The target is a prophage protein from Lactobacillaceae.

Target sequence: MYVKKKVEVNQLNFLVSEKVTSFTQTVDDTNYNVQTDGLGHKIIPAGTVYPTNDAKAIGVTYNEVDVTEGKQPVAVIQEGWLLGQHLPVAPSADAIKAMTTIHFKDIADLSTGTSGGQTGG

Starting minibinder sequence: SNEDEVLRGVSPEDRRFILRAVSVIMEYLEEDESDRELIRWVLREISKDYGKRRAIRIILELGRVYYRENPSKRARRALRILKEVLREAQ

Predicted complex (target, then binder):
Amino acid sequence: MYVKKKVEVNQLNFLVSEKVTSFTQTVDDTNYNVQTDGLGHKIIPAGTVYPTNDAKAIGVTYNEVDVTEGKQPVAVIQEGWLLGQHLPVAPSADAIKAMTTIHFKDIADLSTGTSGGQTGG
Amino acid sequence: SNEDEVLRGVSPEDRRFILRAVSVIMEYLEEDESDRELIRWVLREISKDYGKRRAIRIILELGRVYYRENPSKRARRALRILKEVLREAQ
């Protein structure tokens, strides 16, 4: 893995620890959180609630993925300690409830509607 | 440094885990059960490779180092909770 960059620092900032359990899933450009850059690249950021940010959530993506060329594998964290305020999109209350083995250290701030996605320093 | 003494014989990978985990414990005080749950989890993870007695000592000493370097009302309360949980675990 490379040296920290802005994106990768934010990615690492949402993990309390690298001691997580993850499994491989697939994503493509129909994902709700696709970000399109000025060059037409379609990116799903690390820390995306997967597959959707609702009661169907099963985990949080570990790594950024470029889906411009179609379906790609992504690691999805199933168990671990995270900082929800550091995710690019704040996890919904329904998603938090659905992901019973993901522990958000900042759960009280999420419950009060505090937005996540603040820069990792 | 004090960190080097506390972490003697701890692998570089485990040092990174431990130092970050303790900093989160000391910096993110929610005043709810998540504070205690994280401390218990960290204790279990360290105990796997270093034993419970050593793990308690590591966490406690690093929490004290953090507080000495970053004194604040929040850090003092976090250290109090950390001590309480570690005492309960003995």
């Amino acid at each position: 893995m490379y040296v920290k960059k802005k994106v990768e620092v934010n990615q690492l900032n949402f993990l309390v620890s690298e001691k997580v359990t993850s499994f491989t899933q697939t994503v493509d450009d129909t994902n709700y959180n696709v970000q399109t850059d000025g060059l037409g690249h379609k990116i799903i950021p690390a820390g995306t609630v997967y597959p959707t940010n609702d009661a169907k959530a099963i985990g949080v993506t570990y790594n950024e993925v470029d889906v411009t060329e179609g379906k790609q594998p992504v690691a999805v964290i199933q168990e671990g300690w995270l900082l929800g305020q550091h995710l690019p999109v704040a996890p919904s209350a329904d998603a938090i409830k659905a992901m019973t083995t993901i522990h958000f250290k900042d759960i009280a701030d999420l419950s009060t509607g505090t937005s996540g996605g603040q820069t990792g320093g | 440094s004090n960190e080097d003494e506390v972490l003697r014989g701890v692998s570089p990978e485990d040092r990174r885990f431990i130092l970050r985990a303790v900093s989160v414990i000391m910096e993110y005080l929610e005043e709810d059960e998540s504070d205690r749950e994280l401390i218990r989890w960290v204790l279990r993870e360290i105990s796997k490779d270093y034993g419970k007695r050593r793990a308690i000592r590591i966490i406690l000493e690093l929490g004290r180092v953090y507080y000495r370097e970053n004194p604040s009302k929040r850090a003092r309360r976090a250290l109090r909770i950390l001590k309480e949980v570690l005492r309960e675990a003995q």

Every structure and effect described here comes from a computational prediction of the interface, not from measurement.

The first mutant of the binder is Y28->L/D32->L. Loop residue Y28 lies against the target's L83 and K105, hydrogen bonding to H86 and, through its own backbone, to K105; D32 only grazes target I107 and A108. Predicted affinity is far lower than for the starting design, and no reliable binding pose emerges. Leucine probably cannot replace tyrosine's broad ring, although the two substitutions are not tested separately.

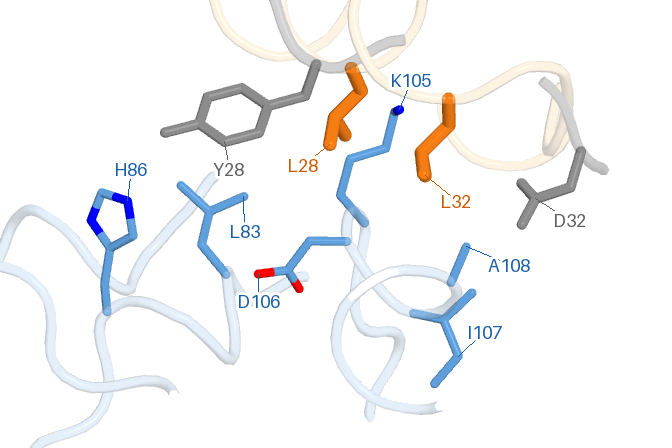
Y28->L/D32->L overlaid on the earlier pose, with old side chains gray, new ones orange, and target L83, H86 and K105 to A108 blue. Here and below, any dashes link polar atoms that lie close in one sampled model; some don't hold up in repeat predictions, and the text doesn't count them.

Y28->Q/L38->T changes the same tyrosine along with L38, which sits on helix 3 against the target's V16, W81 and K105. The result is a large predicted loss, again without a dependable pose. Smaller, polar side chains would likely cover this largely nonpolar patch poorly.

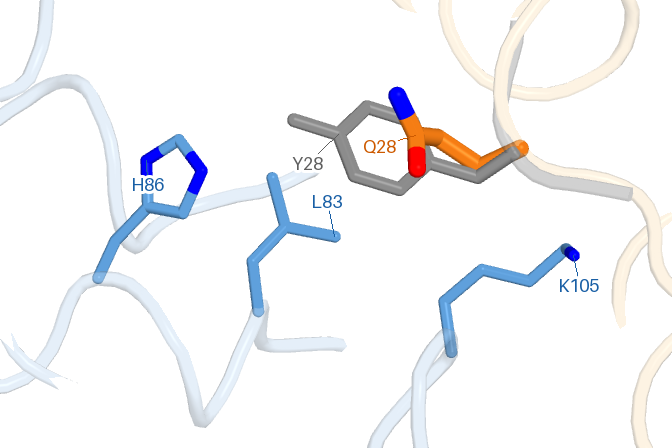
Y28->Q on the earlier pose, beside target L83, H86 and K105.

In S23->E/S34->N, the first serine, on helix 2, has no lasting contact, while the second, on helix 3, hydrogen bonds to the backbone of target K105. Predicted affinity is higher, and this mutant becomes the current lead. N34 bonds to the backbone of target F104. Elsewhere, binder V24 gains contact with target L83 and K105, and binder E30 bonds to the backbone of target A108. Since E23 finds no partner, the longer reach of the asparagine amide is a plausible, though unisolated, cause.

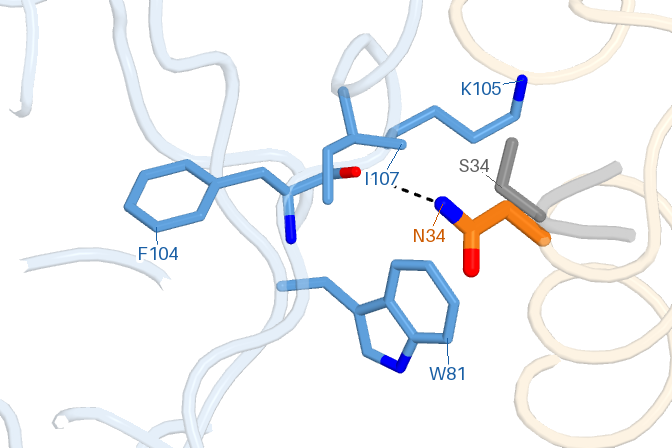
S34->N among target W81, F104, K105 and I107.

Next comes A21->V/N34->I/E37->A/L38->Y. A21 brushes target V16, N34 holds the target backbone, and E37 and L38 both rest on target W81. The set is predicted to destabilize the complex severely, leaving its geometry uncertain. Isoleucine cannot make the amide's hydrogen bond, and tyrosine may overfill the space at position 38.

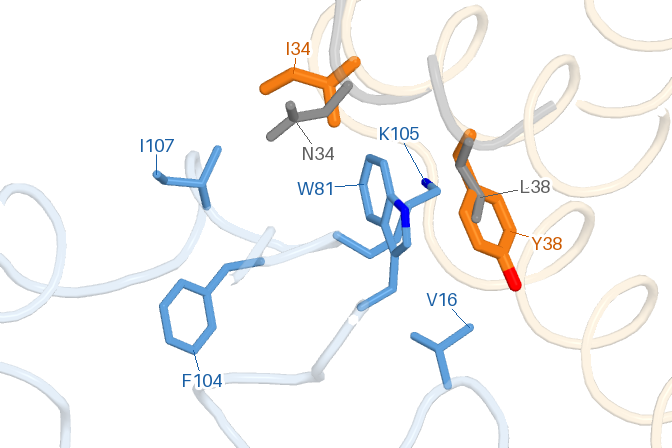
L38->Y/N34->I near target V16, W81, F104, K105 and I107.

A21->G/N34->D/L38->I/E45->M revisits three of those sites and adds E45, which lies against target K19 farther along helix 3. Predicted affinity is much lower, and the binder cannot be placed with confidence. Even similar shapes can differ in chemistry: aspartate lacks asparagine's hydrogen bond donor, and isoleucine branches closer to the backbone than leucine. Either could matter, as could a helix loosened by glycine.

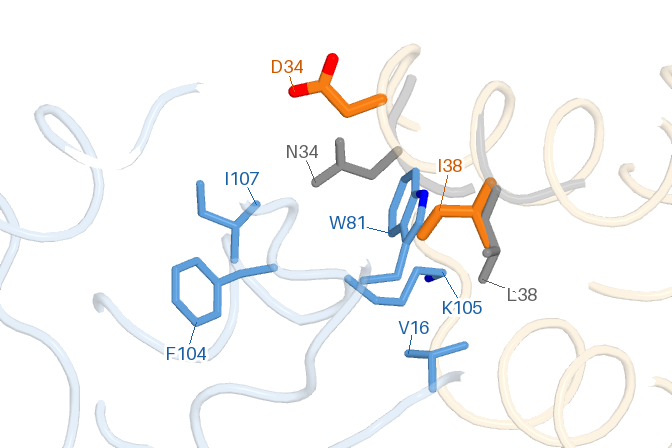
L38->I/N34->D on the earlier pose, with target V16, W81, F104, K105 and I107.

E33->K/N34->E/E37->N/E45->V is confined to helix 3. E33 has no regular partner, whereas the others meet target F104, W81 and K19, respectively. A large predicted loss follows, with no settled pose. Glutamate at position 34 also lacks a donor, which is one possible cause among several.

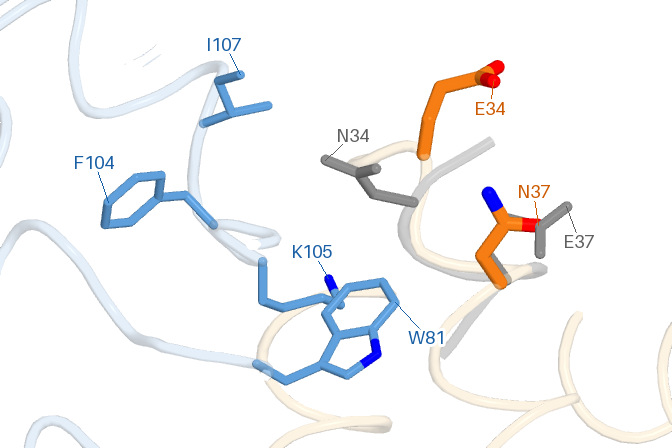
N34->E/E37->N overlaid on the earlier pose, near target W81, F104, K105 and I107.

E30->M/D32->S/D35->G/E45->D alters four acidic residues. On the target, E30 touches D106 and A108, D32 grazes I107, D35 forms a salt bridge with K105, and E45 meets K19. Predicted affinity falls far below that of the current lead, and no clear arrangement is found. D35->G is a natural suspect, because it both removes a charge pair and puts a flexible residue into a helix.

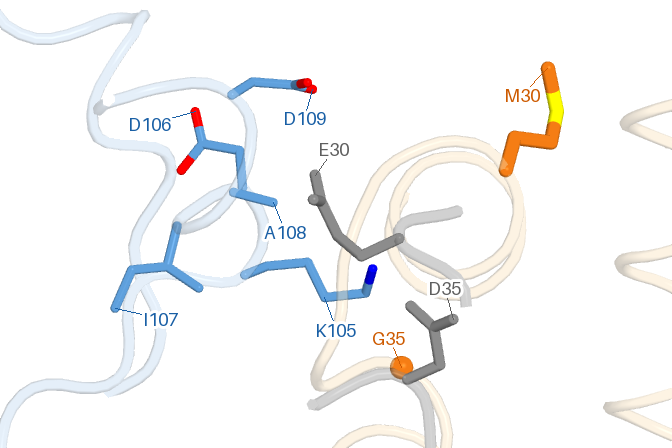
E30->M/D35->G on the earlier pose, along target K105 to D109.

R20->M/N34->Y replaces two residues that bond to the target's main chain: R20, on helix 2, at N13 and L15, and N34 at F104. The pair is predicted to destabilize the complex greatly. The binder adopts a different pose, with M20 against target V16, W81 and K105, and Y34 without a consistent partner. This shift suggests that the original hydrogen bonds help set the binder's orientation.

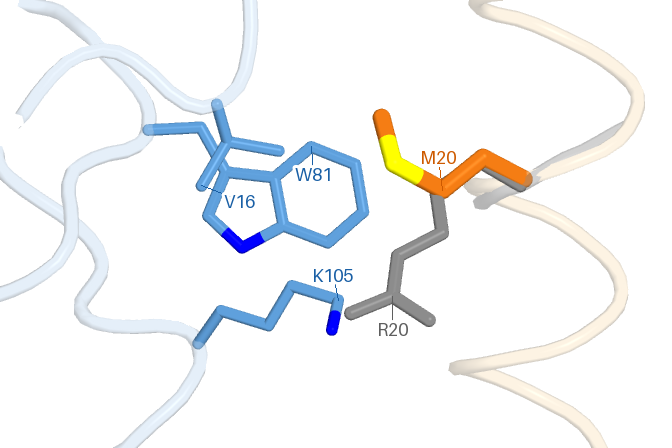
R20->M with the old binder laid onto the new pose, beside target V16, W81 and K105.

E37->L/E45->R exchanges the glutamates lying on target W81 and K19. The predicted loss is large, and the new contacts cannot be assigned reliably. Arginine would bring positive charge next to that lysine, so repulsion is a reasonable explanation, though the leucine may contribute.

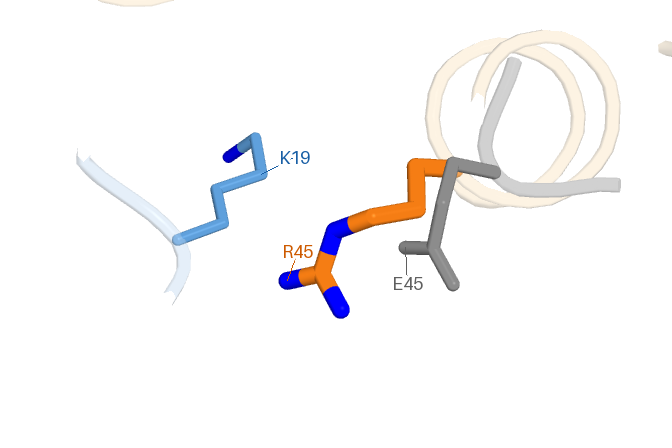
E45->R beside target K19.

Y28->W/N34->M/L38->V/E45->K spans the interface, changing residues whose target partners include L83, F104, V16 and K19, respectively. Predicted affinity is far lower, with no trustworthy pose. Extra bulk at 28, a missing amide at 34, reduced packing at 38 and like charges at 45 could each play a part.

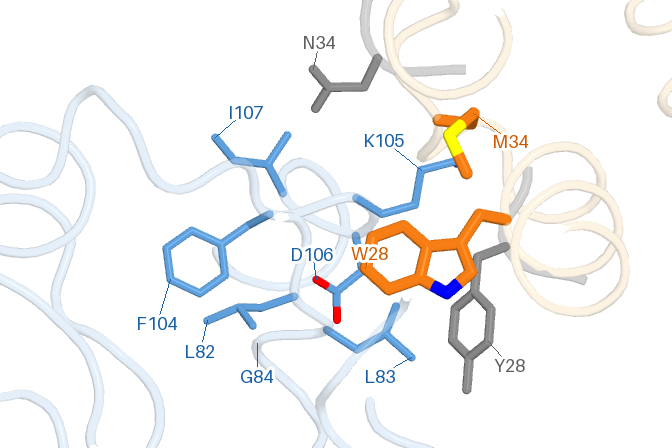
Y28->W/N34->M on the earlier pose, with target L82 to G84 and F104 to I107.

In P12->E/L29->G/E30->W/E84->R, P12 and E84 have no steady partners, and loop residue L29 skims target K105. Its neighbor E30 touches target D106 and bonds to the backbone of A108, but sits close to the negative charge of target D109. This mutant is predicted to stabilize the complex, and all four substitutions pass into the current lead. W30 lies against target A108 and D109, binder N34 now touches target W81, and binder E45 forms a salt bridge with target K19. Trading a repelled carboxylate for a broad neutral ring may explain the gain, though glycine could also help the loop adjust.

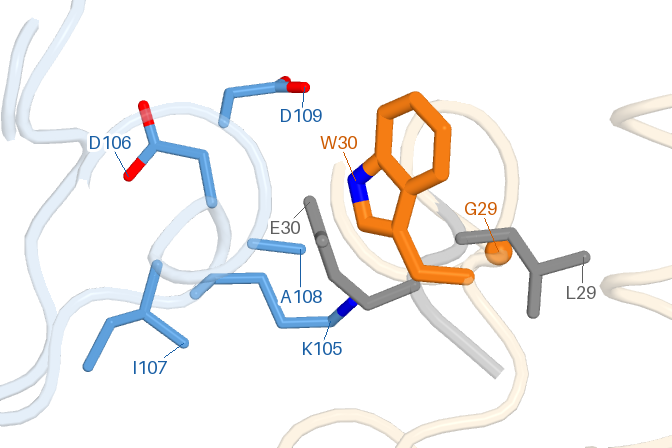
E30->W/L29->G along target K105 to D109.

V24->Y/Y28->I/D32->E/E37->F follows. V24, on helix 2, nestles among target V16, L83 and K105, and Y28 touches target L83, K105 and D106. D32 grazes target I107, and E37 rests on target W81. There is a large predicted loss and no well-defined pose. Tyrosine may be too large for the valine's niche, while isoleucine removes the ring at 28.

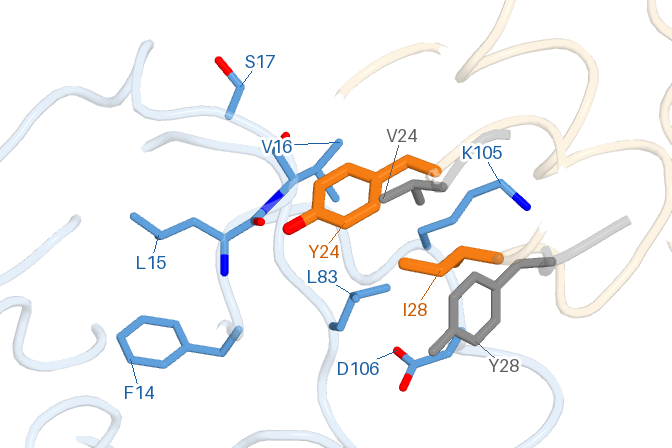
Y28->I/V24->Y on the earlier pose, near target F14 to S17, L83, K105 and D106.

R20->E/V24->L changes that valine together with the arginine bonded to the backbone of target N13 and L15. Predicted affinity is much lower, and the binder's position is unresolved. Backbone carbonyls accept hydrogen bonds, which arginine can donate and glutamate cannot. That mismatch probably matters, and leucine may add crowding.

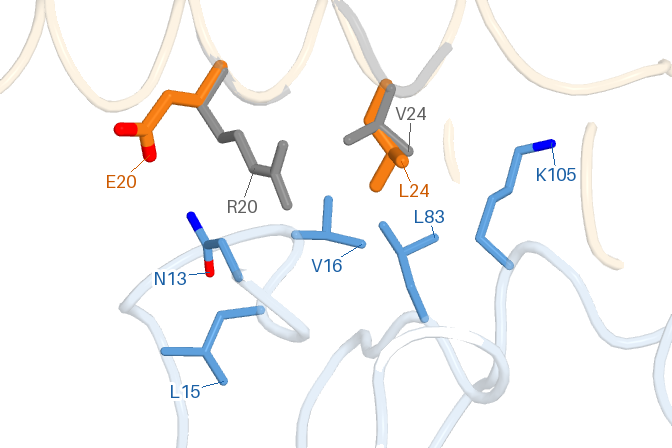
V24->L/R20->E overlaid on the earlier pose, with target N13, L15, V16, L83 and K105.

R20->H/N34->L again replaces both residues that bond to the target backbone, with N34 now also touching target W81. The substitutions are predicted to destabilize the complex sharply, and no convincing pose remains. Histidine can donate a hydrogen bond but presumably lacks arginine's reach, and leucine approximates asparagine's shape without its polarity.

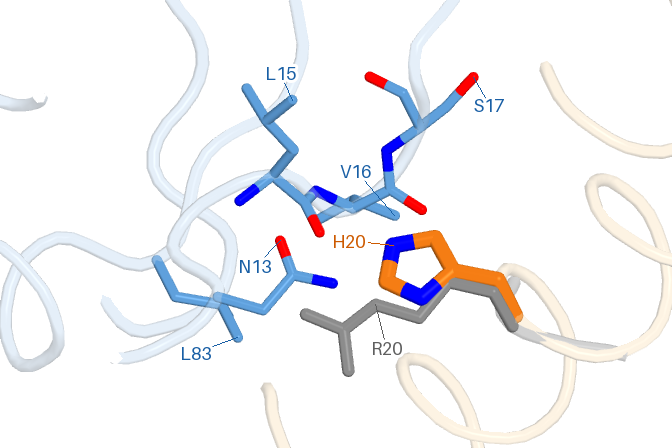
R20->H on the earlier pose, beside target N13, L15, V16, S17 and L83.

E37->R/E45->L alters the glutamate on target W81 and the one paired with target K19. Predicted affinity is lower, though the drop is smaller than the preceding ones. R37 still lies on the tryptophan and L45 still touches the lysine, but the salt bridge is gone. Packing alone seems not to replace the charge pair, although R37 may carry its own cost.

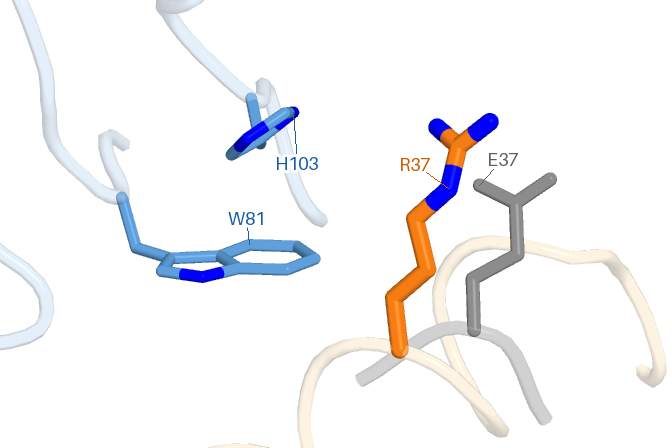
E37->R near target W81 and H103.

R20->D/A21->L changes neighbors on helix 2, one bonded to the target backbone and the other just reaching target V16. The predicted loss is large, with no credible placement of the binder. Aspartate is short and has no donor, so it probably cannot serve as arginine does, and leucine may not fit where alanine sat.

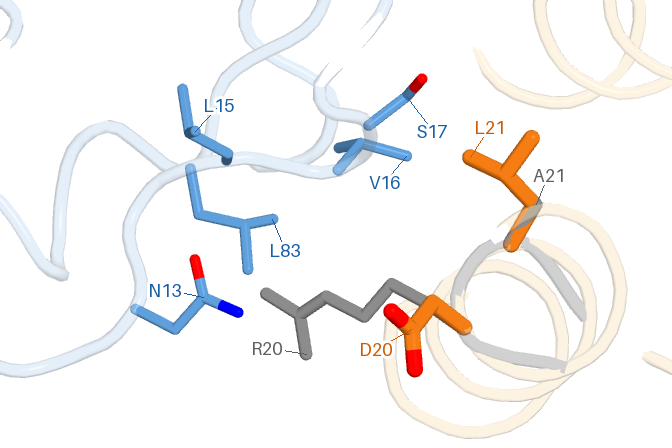
R20->D/A21->L on the earlier pose, with target N13, L15, V16, S17 and L83.

R20->Y/D35->Q replaces the same arginine and the aspartate paired with target K105. Predicted affinity is far lower, and the pose is indeterminate. A single hydroxyl is unlikely to reproduce arginine's spread of hydrogen bonds, and neutral glutamine cannot form a salt bridge.

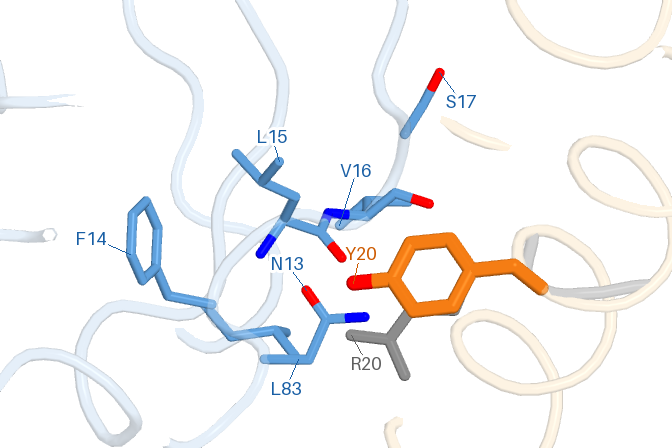
R20->Y overlaid on the earlier pose, near target N13 to S17 and L83.

D32->E/E45->D lengthens the acid that grazes target I107 and shortens the one paired with target K19. The result is a predicted gain, making this the current lead. D45 keeps the salt bridge, while E32 has no persistent contact. Binder N34 adds a hydrogen bond to the backbone of target K105 and packs against I107. Binder Y28 trades packing against target K105 and D106 for H86, and W30 loses touch with target D109. A small resettling of the interface may be responsible, but the contacts do not reveal which substitution drives it. Both appeared earlier in mutants with large predicted losses, showing how companions can mask an acceptable change.

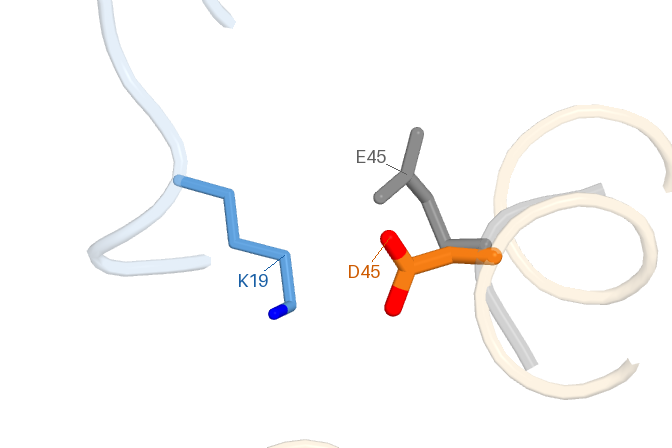
E45->D beside target K19.

In E3->L/F17->M/G29->L/D45->V, E3 has no regular target contact, and F17, on helix 2, lies against target S17 and K19. G29 skims target K105, D106 and D109, and D45 pairs with target K19. The set is predicted to destabilize the complex strongly, leaving no reliable pose. The target lysine would lose both an aromatic neighbor and its countercharge, which may account for the result.

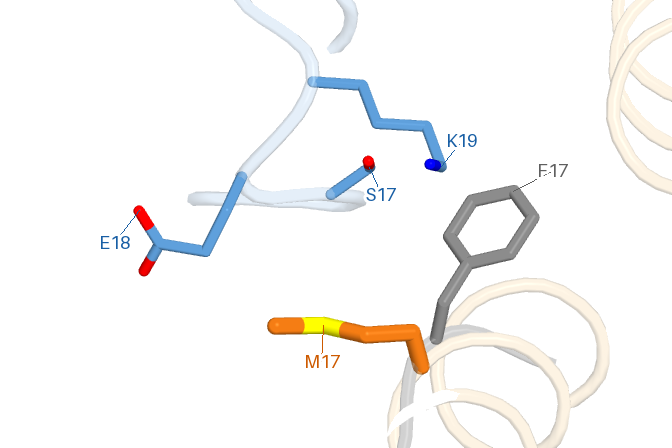
F17->M on the earlier pose, beside target S17, E18 and K19.

The best design overall carries P12->E/S23->E/L29->G/E30->W/D32->E/S34->N/E45->D/E84->R. Its predicted affinity is far higher than that of the starting design, and its interface is modelled with confidence.

Final sequence: SNEDEVLRGVSEEDRRFILRAVEVIMEYGWEEENDRELIRWVLRDISKDYGKRRAIRIILELGRVYYRENPSKRARRALRILKRVLREAQ

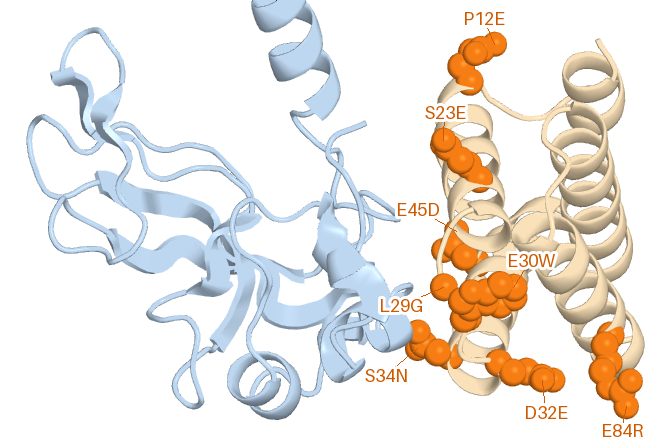
The final complex, with the target pale blue, the binder pale orange, and side chains that differ from the start as orange spheres.

Against this target, the predictions favor a closely fitted nonpolar center surrounded by specific polar contacts. Binder V24, Y28, L38 and W41 cover the target's V16, W81 and L83, with E37 also resting on the target tryptophan and F17 lying against target S17 and K19. Hydrogen bond donors are favored facing the target backbone: a long arginine at 20 for N13 and L15, and an asparagine at 34 for F104 and K105. Acids at 35 and 45 pair with target K105 and K19, and either aspartate or glutamate can make the bridge at 45. At 30, beside target A108 and its acidic neighbors, the favored designs carry a neutral tryptophan preceded by glycine.

The predictions argue against replacing R20, Y28 or N34, reshaping the compact side chains at 24 and 38, or placing neutral or positive residues where acids meet the target's lysines. Because every mutant combines substitutions, these preferences are inferences, best supported where different mutants point the same way.